# Designing a Minibinder against a PemK/MazF Family Toxin

An arginine on a surface strand, with lysines close by, gives this site its character: any binder must answer a concentration of positive charge. The target is a PemK/MazF family toxin, or possibly one domain of it; many members of this family cut RNA. The binder was a 74-residue minibinder with two helices joined by a long, acidic loop. Everything below, structures and outcomes alike, was computed by a model judging the interface, and nothing was measured.

Target sequence: MRKGEVWVYYDRDSQKLRPAVVVGNKLLETDNDVVIAKLTSHEPRNEYDIKLEKWKEYGLRNESTVRCSKLFTLKEHELRFYVAQIDEEMTEKIKQTITRYILD

Starting binder: SPESAALRAELESLLANLRQMSEFMAEYRAEHGGEEEEEEEEEEDGEVSLTEADIMEMYQSLAERAMEVLEALQ

A model of the two together, with the target as the first chain:
Amino acid sequence: MRKGEVWVYYDRDSQKLRPAVVVGNKLLETDNDVVIAKLTSHEPRNEYDIKLEKWKEYGLRNESTVRCSKLFTLKEHELRFYVAQIDEEMTEKIKQTITRYILD
Amino acid sequence: SPESAALRAELESLLANLRQMSEFMAEYRAEHGGEEEEEEEEEEDGEVSLTEADIMEMYQSLAERAMEVLEALQ
């Protein structure tokens, strides 16, 4: 898995299949975890939301906004299949936005 | 050639992804019996979700690409 990849996981709380953006992919010998940022269909609500204007080109099924402040950890195996790759420029923007959110 | 190597790598990736999608859908259907997802009011976050139909469309698109790559290698 690489940063900027979009994978599907099963959200047991809502019983829905959801796409998520890989933003942390450092696998440790002791831990097989990845960090994901949530995707939403609404317009950006704050400076840490990034609208994916090229969502269709990436292969996503819906207009999507990356919520760079909505981070969570999954086990690697909870990411069930690959959907899309966000382009390098946008992936870098996402990474910088997350960094800014954490450091602010 | 570098081009053929890139196409073979892409084909391997596509086939692995198609296998993962197929295996997941078989597991998902076994757990949910093909039940329709209940539509709920969107939460404040408006989280994106995918239906079985969405996944089947993605599967078909990837399968078409895999056939294109295979044809290009021949």
């Amino acid at each position: 898995m690489r940063k900027g990849e979009v994978w599907v996981y099963y959200d047991r709380d809502s019983q829905k299949l959801r796409p998520a953006v890989v933003v942390g992919n450092k696998l440790l010998e002791t831990d097989n975890d990845v960090v994901i940022a949530k995707l939403t269909s609404h317009e950006p609500r704050n400076e840490y939301d990034i609208k994916l204007e090229k969502w269709k080109e990436y292969g996503l099924r819906n207009e999507s906004t990356v919520r760079c402040s909505k981070l969570f950890t999954l086990k690697e195996h909870e990411l069930r299949f690959y959907v899309a790759q966000i382009d390098e420029e946008m992936t870098e923007k996402i990474k910088q936005t997350i960094t800014r959110y954490i450091l602010d | 050639s570098p081009e053929s190597a890139a196409l073979r790598a892409e084909l391997e990736s596509l086939l692995a992804n198609l296998r993962q999608m197929s295996e997941f859908m078989a597991e998902y259907r076994a757990e949910h019996g093909g039940e329709e997802e209940e539509e709920e009011e969107e939460e404040e976050d408006g989280e994106v979700s995918l239906t079985e139909a969405d996944i089947m469309e993605m599967y078909q698109s990837l399968a078409e690409r895999a056939m294109e790559v295979l044809e290009a290698l021949q």

The arginine is the target's Arg18. In the starting model, Glu47 and Val48 of the binder's loop met it, while Leu50 lay over the target's Val8 and Pro19. Helix 1 ran past the target's Tyr10, Arg80, Phe81 and Tyr82, and helix 2 met Arg61, Phe81 and Val83. Each mutant below was compared with the parent, the best design at that point.

## The acidic loop over Arg18 and Lys38

The first mutant carried Glu47→Leu. The loop's Glu47 formed salt bridges with the target's Arg18 and Lys38, but also sat near Asp11, a like charge. The swap probably made no difference to binding, by the model's estimate, and the parent stayed. Leu47 still covered Arg18 and Lys38, and its backbone hydrogen-bonded to Arg18. Retained nonpolar contact may have offset the lost charge pairing.

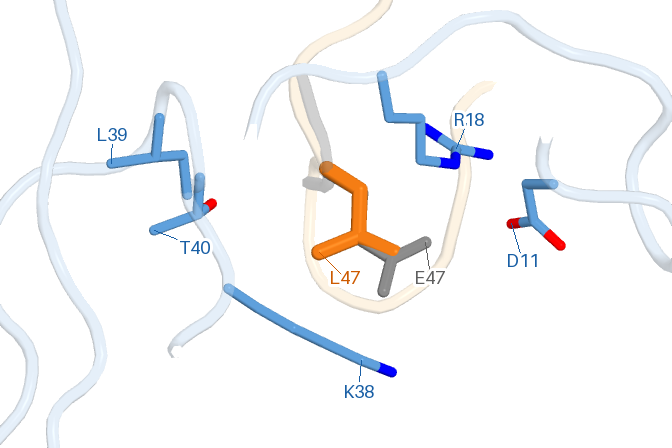
Close-up of Glu47→Leu, with the old side chain gray, the new one orange and target residues, including Arg18 and Lys38, blue. These views use one predicted model apiece and draw its polar contacts as dashes; only those that persist from model to model count as bonds in the text.

The next mutant joined Phe24→His and Glu27→Leu, both on helix 1, to Glu47→Leu. Phe24 rested on the target's Leu17, Arg80 and Phe81; Glu27 paired with Arg80; Glu47 held Arg18 and Lys38. As far as binding the target goes, the combination was predicted to be detrimental, and the parent stayed. His24 kept Arg80 and Phe81 and bonded to the backbone of Arg80, Leu27 lost steady contact, and Leu47 behaved as before. Losing the charge opposite Arg80 may have contributed, but the helix swaps were not separated.

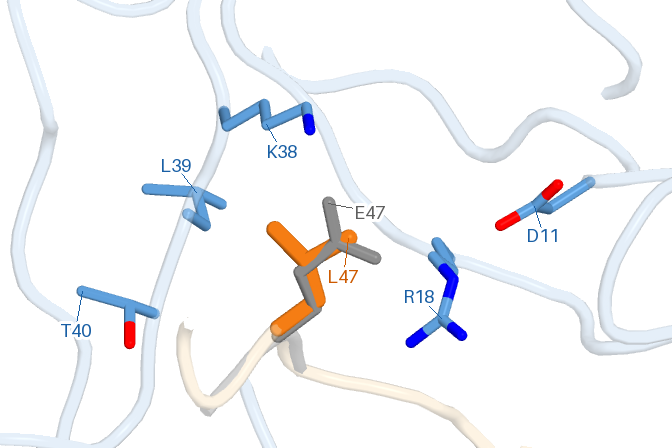
Close-up of Glu47→Leu in the mutant that also carried Phe24→His and Glu27→Leu, near the target's Arg18, Lys38 and Leu39.

Glu44→Leu changed a loop residue that only grazed the target's His42 and Arg45. Relative to the parent, the mutant was predicted to bind about the same, and the parent was kept. Leu44 made no steady contact, which fits a position with little to lose.

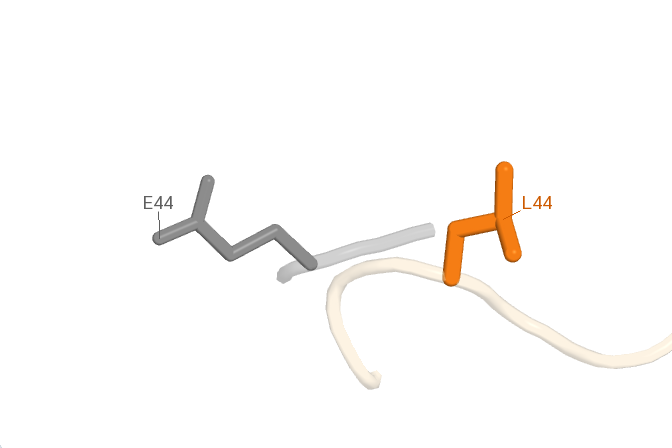
Close-up of Glu44→Leu, with the old binder laid onto the new pose and no target residue near enough to be drawn.

Glu47→Asp shortened the loop's acid opposite Arg18 and Lys38 without removing its charge. This variant behaved, in the model, as a binder equivalent to the parent, which was retained. Asp47 kept the salt bridge with Lys38 but not the one with Arg18, perhaps because its side chain is shorter.

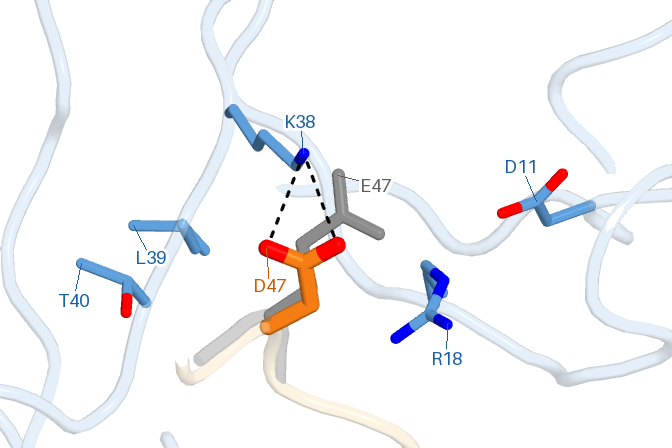
Close-up of Glu47→Asp, with the target's Asp11, Arg18 and Lys38 among the residues drawn.

Val48→Leu enlarged a loop residue lying against the target's Pro19, Leu39, Thr40 and Ser41. Val48 also hydrogen-bonded through its backbone to Arg18 and paired backbone to backbone with Leu39. The swap probably made no difference to binding, and the parent stayed. Leu48 kept all these contacts and reached Asn62 and Ser64, as its greater size would allow, while the binder's Leu50 drew away from Arg61.

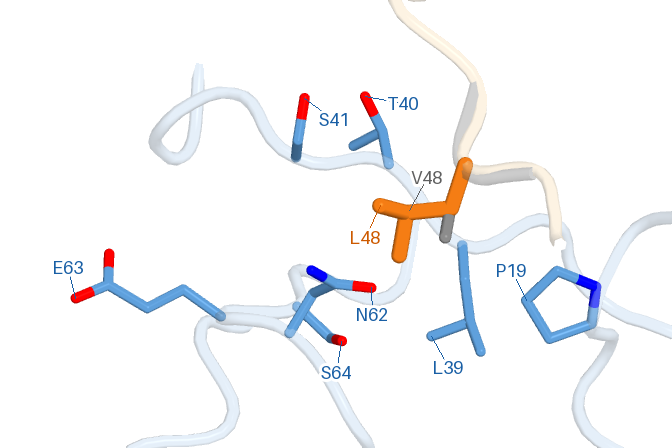
Close-up of Val48→Leu, with the target's Pro19, Leu39, Thr40, Ser41 and Asn62 among the residues drawn.

## The loop's flanks and the start of helix 2

One mutant combined Glu37→Ile and Glu44→Asp in the loop with Asp54→Arg near the start of helix 2. Glu37 had no steady contact, Glu44 grazed His42 and Arg45, and Asp54 came only lightly against the target's Arg61. As far as binding the target goes, the set was predicted to be strongly detrimental, and the parent stayed. The model no longer placed the binder reliably, so new contacts cannot be read. Arg54 would put like charge near Arg61, a possible factor, though the swaps were not tested apart.

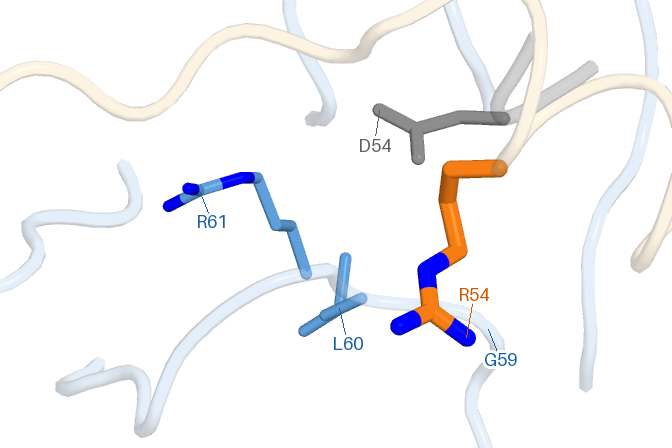
Close-up of Asp54→Arg, with the target's Gly59, Leu60 and Arg61.

Asp54→Pro changed that helix 2 position alone, replacing the acid beside Arg61. Relative to the parent, the mutant was predicted to bind far worse, and it was not carried forward. The binder's placement was again too uncertain to give contacts. The swap removed a negative charge near Arg61, but so light a contact hardly explains so large a fall.

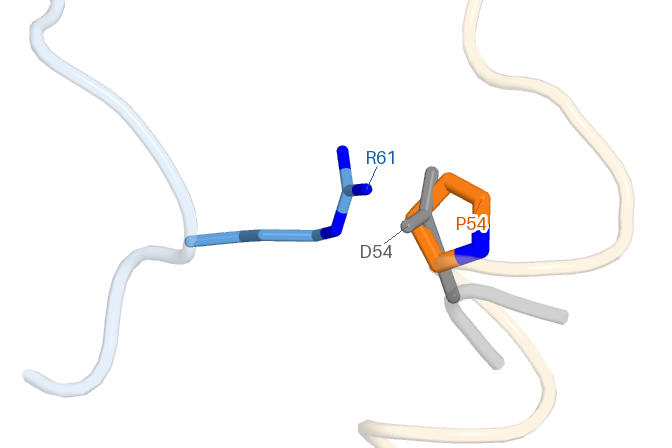
Close-up of Asp54→Pro, with the target's Arg61.

Asp45→Arg reversed a charge in the loop. Asp45 formed a salt bridge with the target's Arg67, and its backbone bonded to Thr40 and His42. The variant behaved as a compromised binder in the prediction, and the parent stayed. Arg45 of the binder only skimmed the target's Thr40, His42 and Arg45, and nearby Val48 lost its contacts with Leu39. Repulsion from the target's own basic residues is a likely reason.

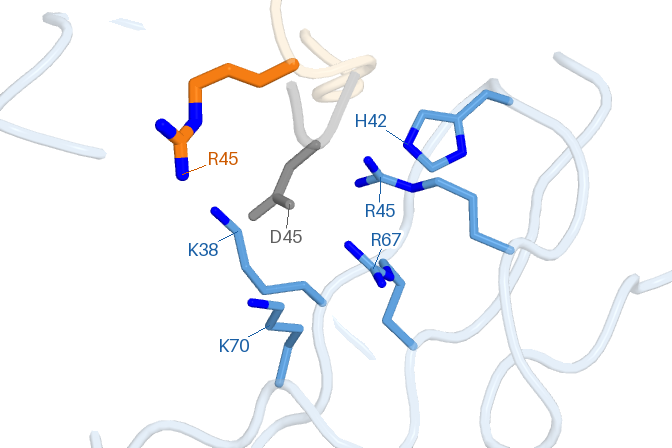
Close-up of Asp45→Arg, with the target's Lys38, His42, Arg45, Arg67 and Lys70.

Leu50→Arg replaced a nonpolar loop residue that covered the target's Val8, Pro19 and Arg61 and paired through its backbone with Leu17. The swap probably impaired binding severely, by the model's estimate, and the parent was kept. No dependable placement emerged from which to read contacts. A charged side chain suits Val8 and Pro19 poorly, and it would sit near Arg61, which may account for the loss.

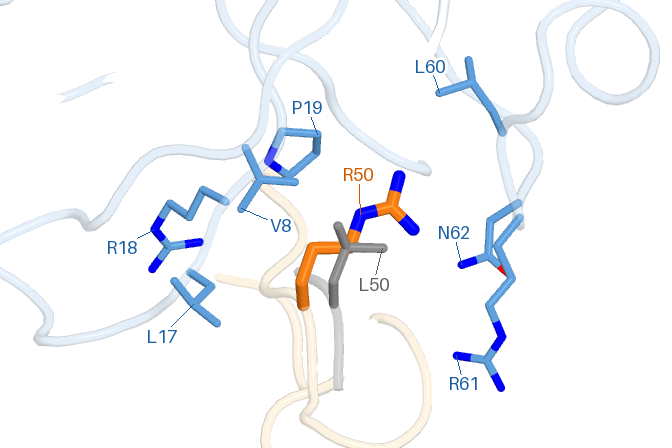
Close-up of Leu50→Arg, with the target's Val8, Leu17, Arg18, Pro19 and Arg61 among the residues drawn.

Another mutant combined Phe24→Ala on helix 1 with Asp45→Pro and Ser49→Asp in the loop. Phe24 lay on Leu17, Arg80 and Phe81, Asp45 paired with Arg67, and Ser49 rested on the target's Lys16. As far as binding the target goes, the set was predicted to be neutral, and the parent stayed. Ala24 kept Arg80 and Phe81, Pro45 lost the salt bridge, and Asp49 stayed on Lys16. Several loop contacts with Thr40, Lys38 and Leu39 also went. Gains and losses may have cancelled, but the mutant cannot show which swap did what.

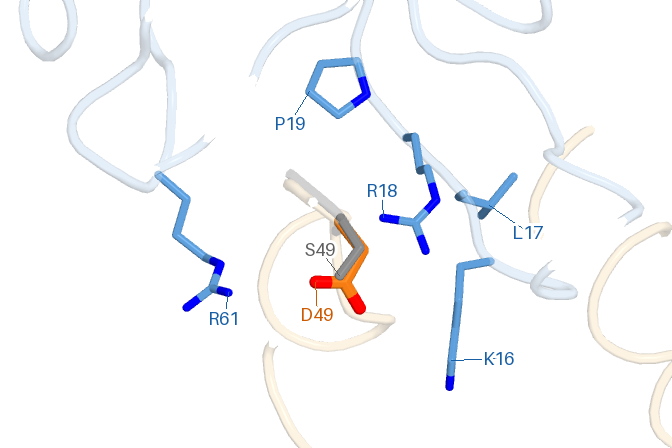
Close-up of Ser49→Asp, with the target's Lys16, Leu17, Arg18, Pro19 and Arg61.

## Helix 2 away from the target, and the faces around it

Leu62→Val trimmed a helix 2 residue with no steady contact with the target. Relative to the parent, the mutant was predicted to bind more strongly, and it became the new parent. Val62 touched nothing on the target either. Elsewhere, the binder's Leu50 moved from Arg61 to Arg18, and Asn17 no longer lay against Tyr82, though its hydrogen bond remained. These small shifts do not explain the predicted gain.

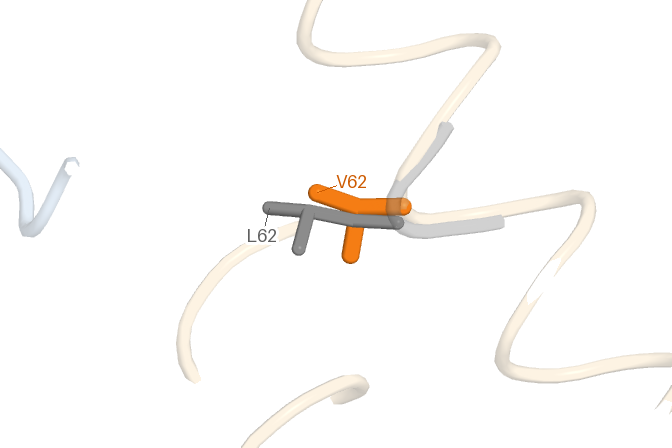
Close-up of Leu62→Val, with no target residue near enough to be drawn.

Glu27→Asp, Glu43→Leu and Ser49→Phe were then made together. Glu27 paired with Arg80, Glu43 with Arg18, and Ser49 sat on Lys16. The variant behaved as a compromised binder by prediction, and the parent stayed. Asp27 kept its salt bridge, Leu43 lost its own, and Phe49 still covered Lys16. On helix 1, Tyr28 left Tyr10 and Leu17, and His32 lost its hydrogen bond to Tyr10. The missing charge at position 43 may have mattered, but no single swap can be blamed.

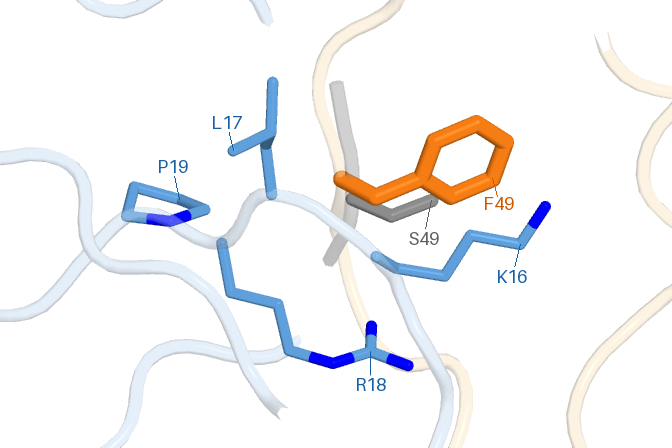
Close-up of Ser49→Phe, with the target's Lys16, Leu17, Arg18 and Pro19.

Asp54→Tyr put an aromatic ring where the acid lightly met Arg61. The swap probably impaired binding, in the model's view, and the parent was kept. Tyr54 lay more fully against Arg61, yet Asp45 and Gly46 lost backbone hydrogen bonds to Thr40, and Val48 lost its backbone pairing with Leu39. The added contact perhaps did not repay the lost negative charge and the weakened loop.

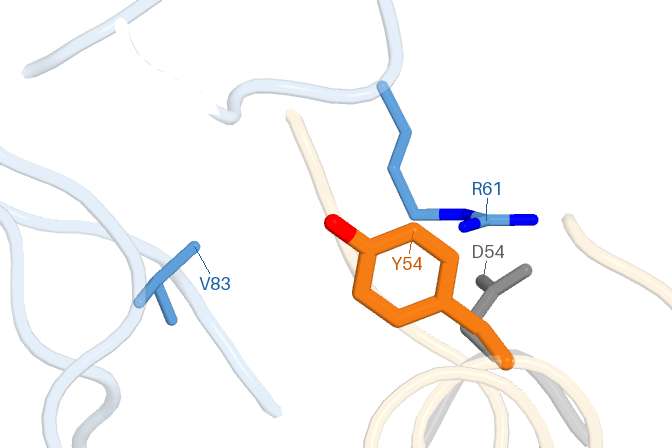
Close-up of Asp54→Tyr, with the target's Arg61 and Val83.

Asn17→Met changed a helix 1 residue whose side chain hydrogen-bonded to the backbone of the target's Tyr82. As far as binding the target goes, the swap was predicted to be detrimental, and the parent stayed. Met17 lay against Tyr82 but could not replace the bond. The binder's Gln20 gained one to the same backbone, while Leu50 left Arg18 and Met58 left Phe81. The loss of a polar group at position 17 is a reasonable explanation.

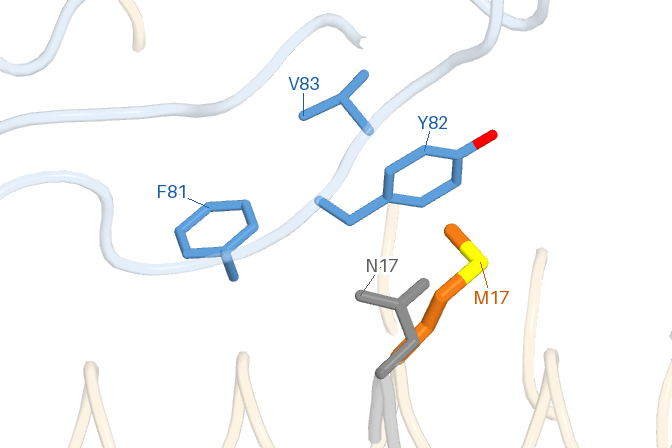
Close-up of Asn17→Met, with the target's Phe81, Tyr82 and Val83.

Glu47→Gln removed the charge opposite Arg18 and Lys38 while keeping the side chain polar and similar in size. Relative to the parent, the mutant was predicted to bind about the same, and the parent was retained. Gln47 lay along both basic residues without salt bridges, and Leu50 lost Arg18. Similar size may have preserved enough contact.

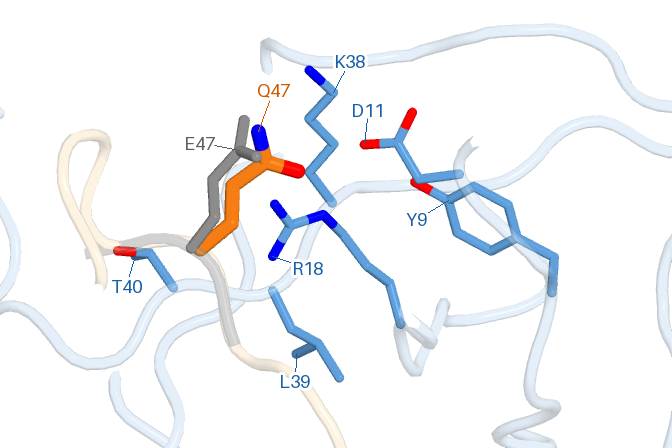
Close-up of Glu47→Gln, with the target's Asp11, Arg18 and Lys38 among the residues drawn.

## Helix 1, the loop and Phe81

Asn17→Gln and Ala26→Val on helix 1 were combined with Val48→Ile in the loop. Asn17 bonded to the backbone of Tyr82, Ala26 had no steady contact, and Val48 covered Pro19, Leu39, Thr40 and Ser41. The variant behaved as an improved binder in the model and became the new parent. Gln17 bonded to the backbones of Tyr82 and Val83 and rested on Tyr82. Val26 stayed clear of the target, and Ile48 added Asn62 but lost its backbone pairing with Leu39. Gln20 also bonded to the backbone of Tyr82. Glutamine's longer amide side chain may have helped, but the swaps were not separated.

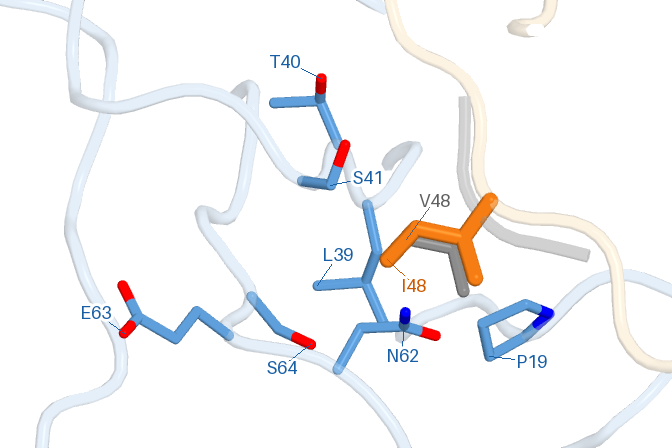
Close-up of Val48→Ile, with the target's Pro19, Leu39, Thr40, Ser41 and Asn62 among the residues drawn.

Glu42→Pro altered a loop residue without steady contact. The swap probably made no difference to binding, by the model's estimate, and the parent stayed. Pro42 made no steady contact either, consistent with a position that matters little to the interface.

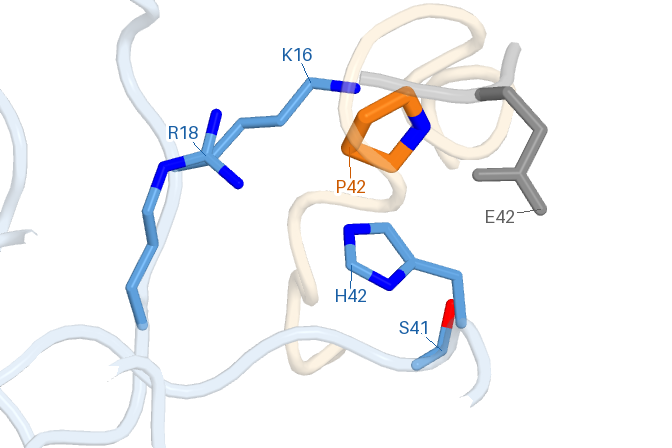
Close-up of Glu42→Pro, with the target's Lys16, Arg18, Ser41 and His42.

Phe24→Ala, now made alone, removed the helix 1 ring that covered Leu17, Arg80 and Phe81. As far as binding the target goes, the swap was predicted to be beneficial, and the mutant became the parent. Ala24 touched only Phe81, but Glu31 now met Tyr10, and His32 rested on Gln15 and bonded to its backbone. The smaller side chain may have made room for these neighboring contacts.

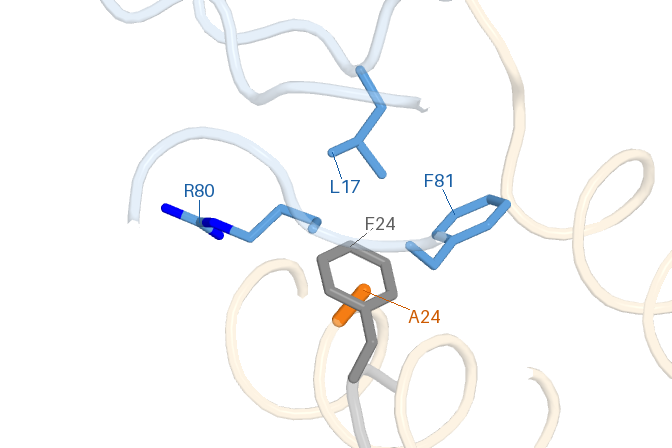
Close-up of Phe24→Ala, with the target's Leu17, Arg80 and Phe81.

Glu42→Ala and Gly46→Arg in the loop were joined by Ile55→Leu on helix 2. Glu42 had no steady contact, Gly46 bonded through its backbone to Thr40 and Ser41, and Ile55 lay on Phe81. Relative to the parent, the mutant was predicted to bind less well, and the parent stayed. Ala42 remained free, Arg46 kept the backbone bonds but came near the target's Arg45, and Leu55 covered Leu17 as well as Phe81. Like charges at Arg46 and Arg45 may have contributed, though the swaps came together.

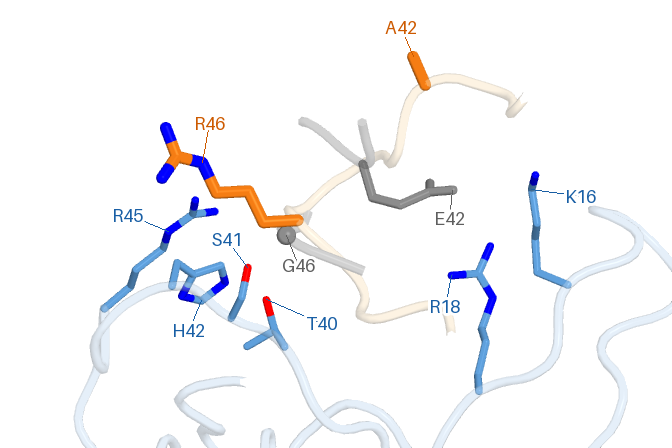
Close-up of Gly46→Arg and Glu42→Ala, with the target's Ser41, His42 and Arg45 among the residues drawn.

The overall best was therefore the mutant that gained Phe24→Ala, which also carried Asn17→Gln, Ala26→Val, Val48→Ile and Leu62→Val. It was predicted to bind far more strongly than the starting design.

Final binder: SPESAALRAELESLLAQLRQMSEAMVEYRAEHGGEEEEEEEEEEDGEISLTEADIMEMYQSVAERAMEVLEALQ

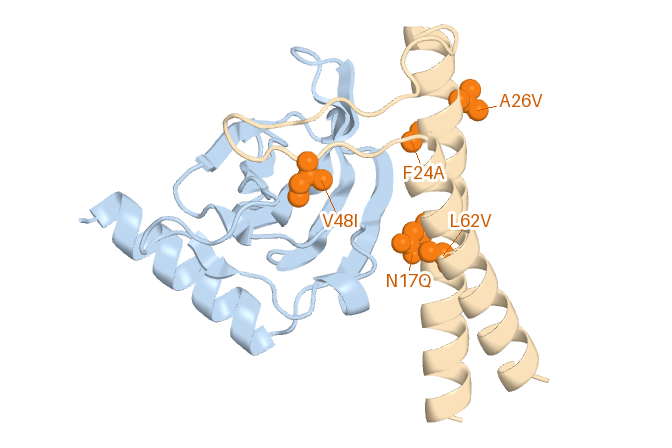
The whole final complex, with the target pale blue, the binder pale orange and the side chains that differ from the start shown as orange spheres.

## What this target wants from a binder

The predictions favor a loop that is nonpolar at its center and carries no added positive charge. At position 50, leucine suits Val8 and Pro19, and arginine was strongly disfavored. Position 48 takes aliphatic side chains: leucine matched valine, while isoleucine appeared only within an improved group. Position 47 is tolerant, since glutamate, aspartate, glutamine and leucine all came out level.

Asp45 and Asp54 face basic residues and are best left acidic. Arginine at 45 was unfavorable; proline there was neutral only alongside other swaps. At 54, tyrosine and proline each lowered the prediction, as did a group containing arginine.

On helix 1, position 17 wants a polar side chain that can reach the backbone of Tyr82. Methionine was disfavored, and glutamine is promising but was not isolated. Position 24 favors a small residue over phenylalanine. Glu27 pairs with Arg80 and seems worth keeping, although its replacements were never tested alone. On helix 2, Ile55 and Met58 supply nonpolar cover for Phe81.

Above all, the predictions advise against bringing arginine to this basic surface. They also counsel modesty: Leu62→Val was predicted to help without touching the target, and its contacts do not say why.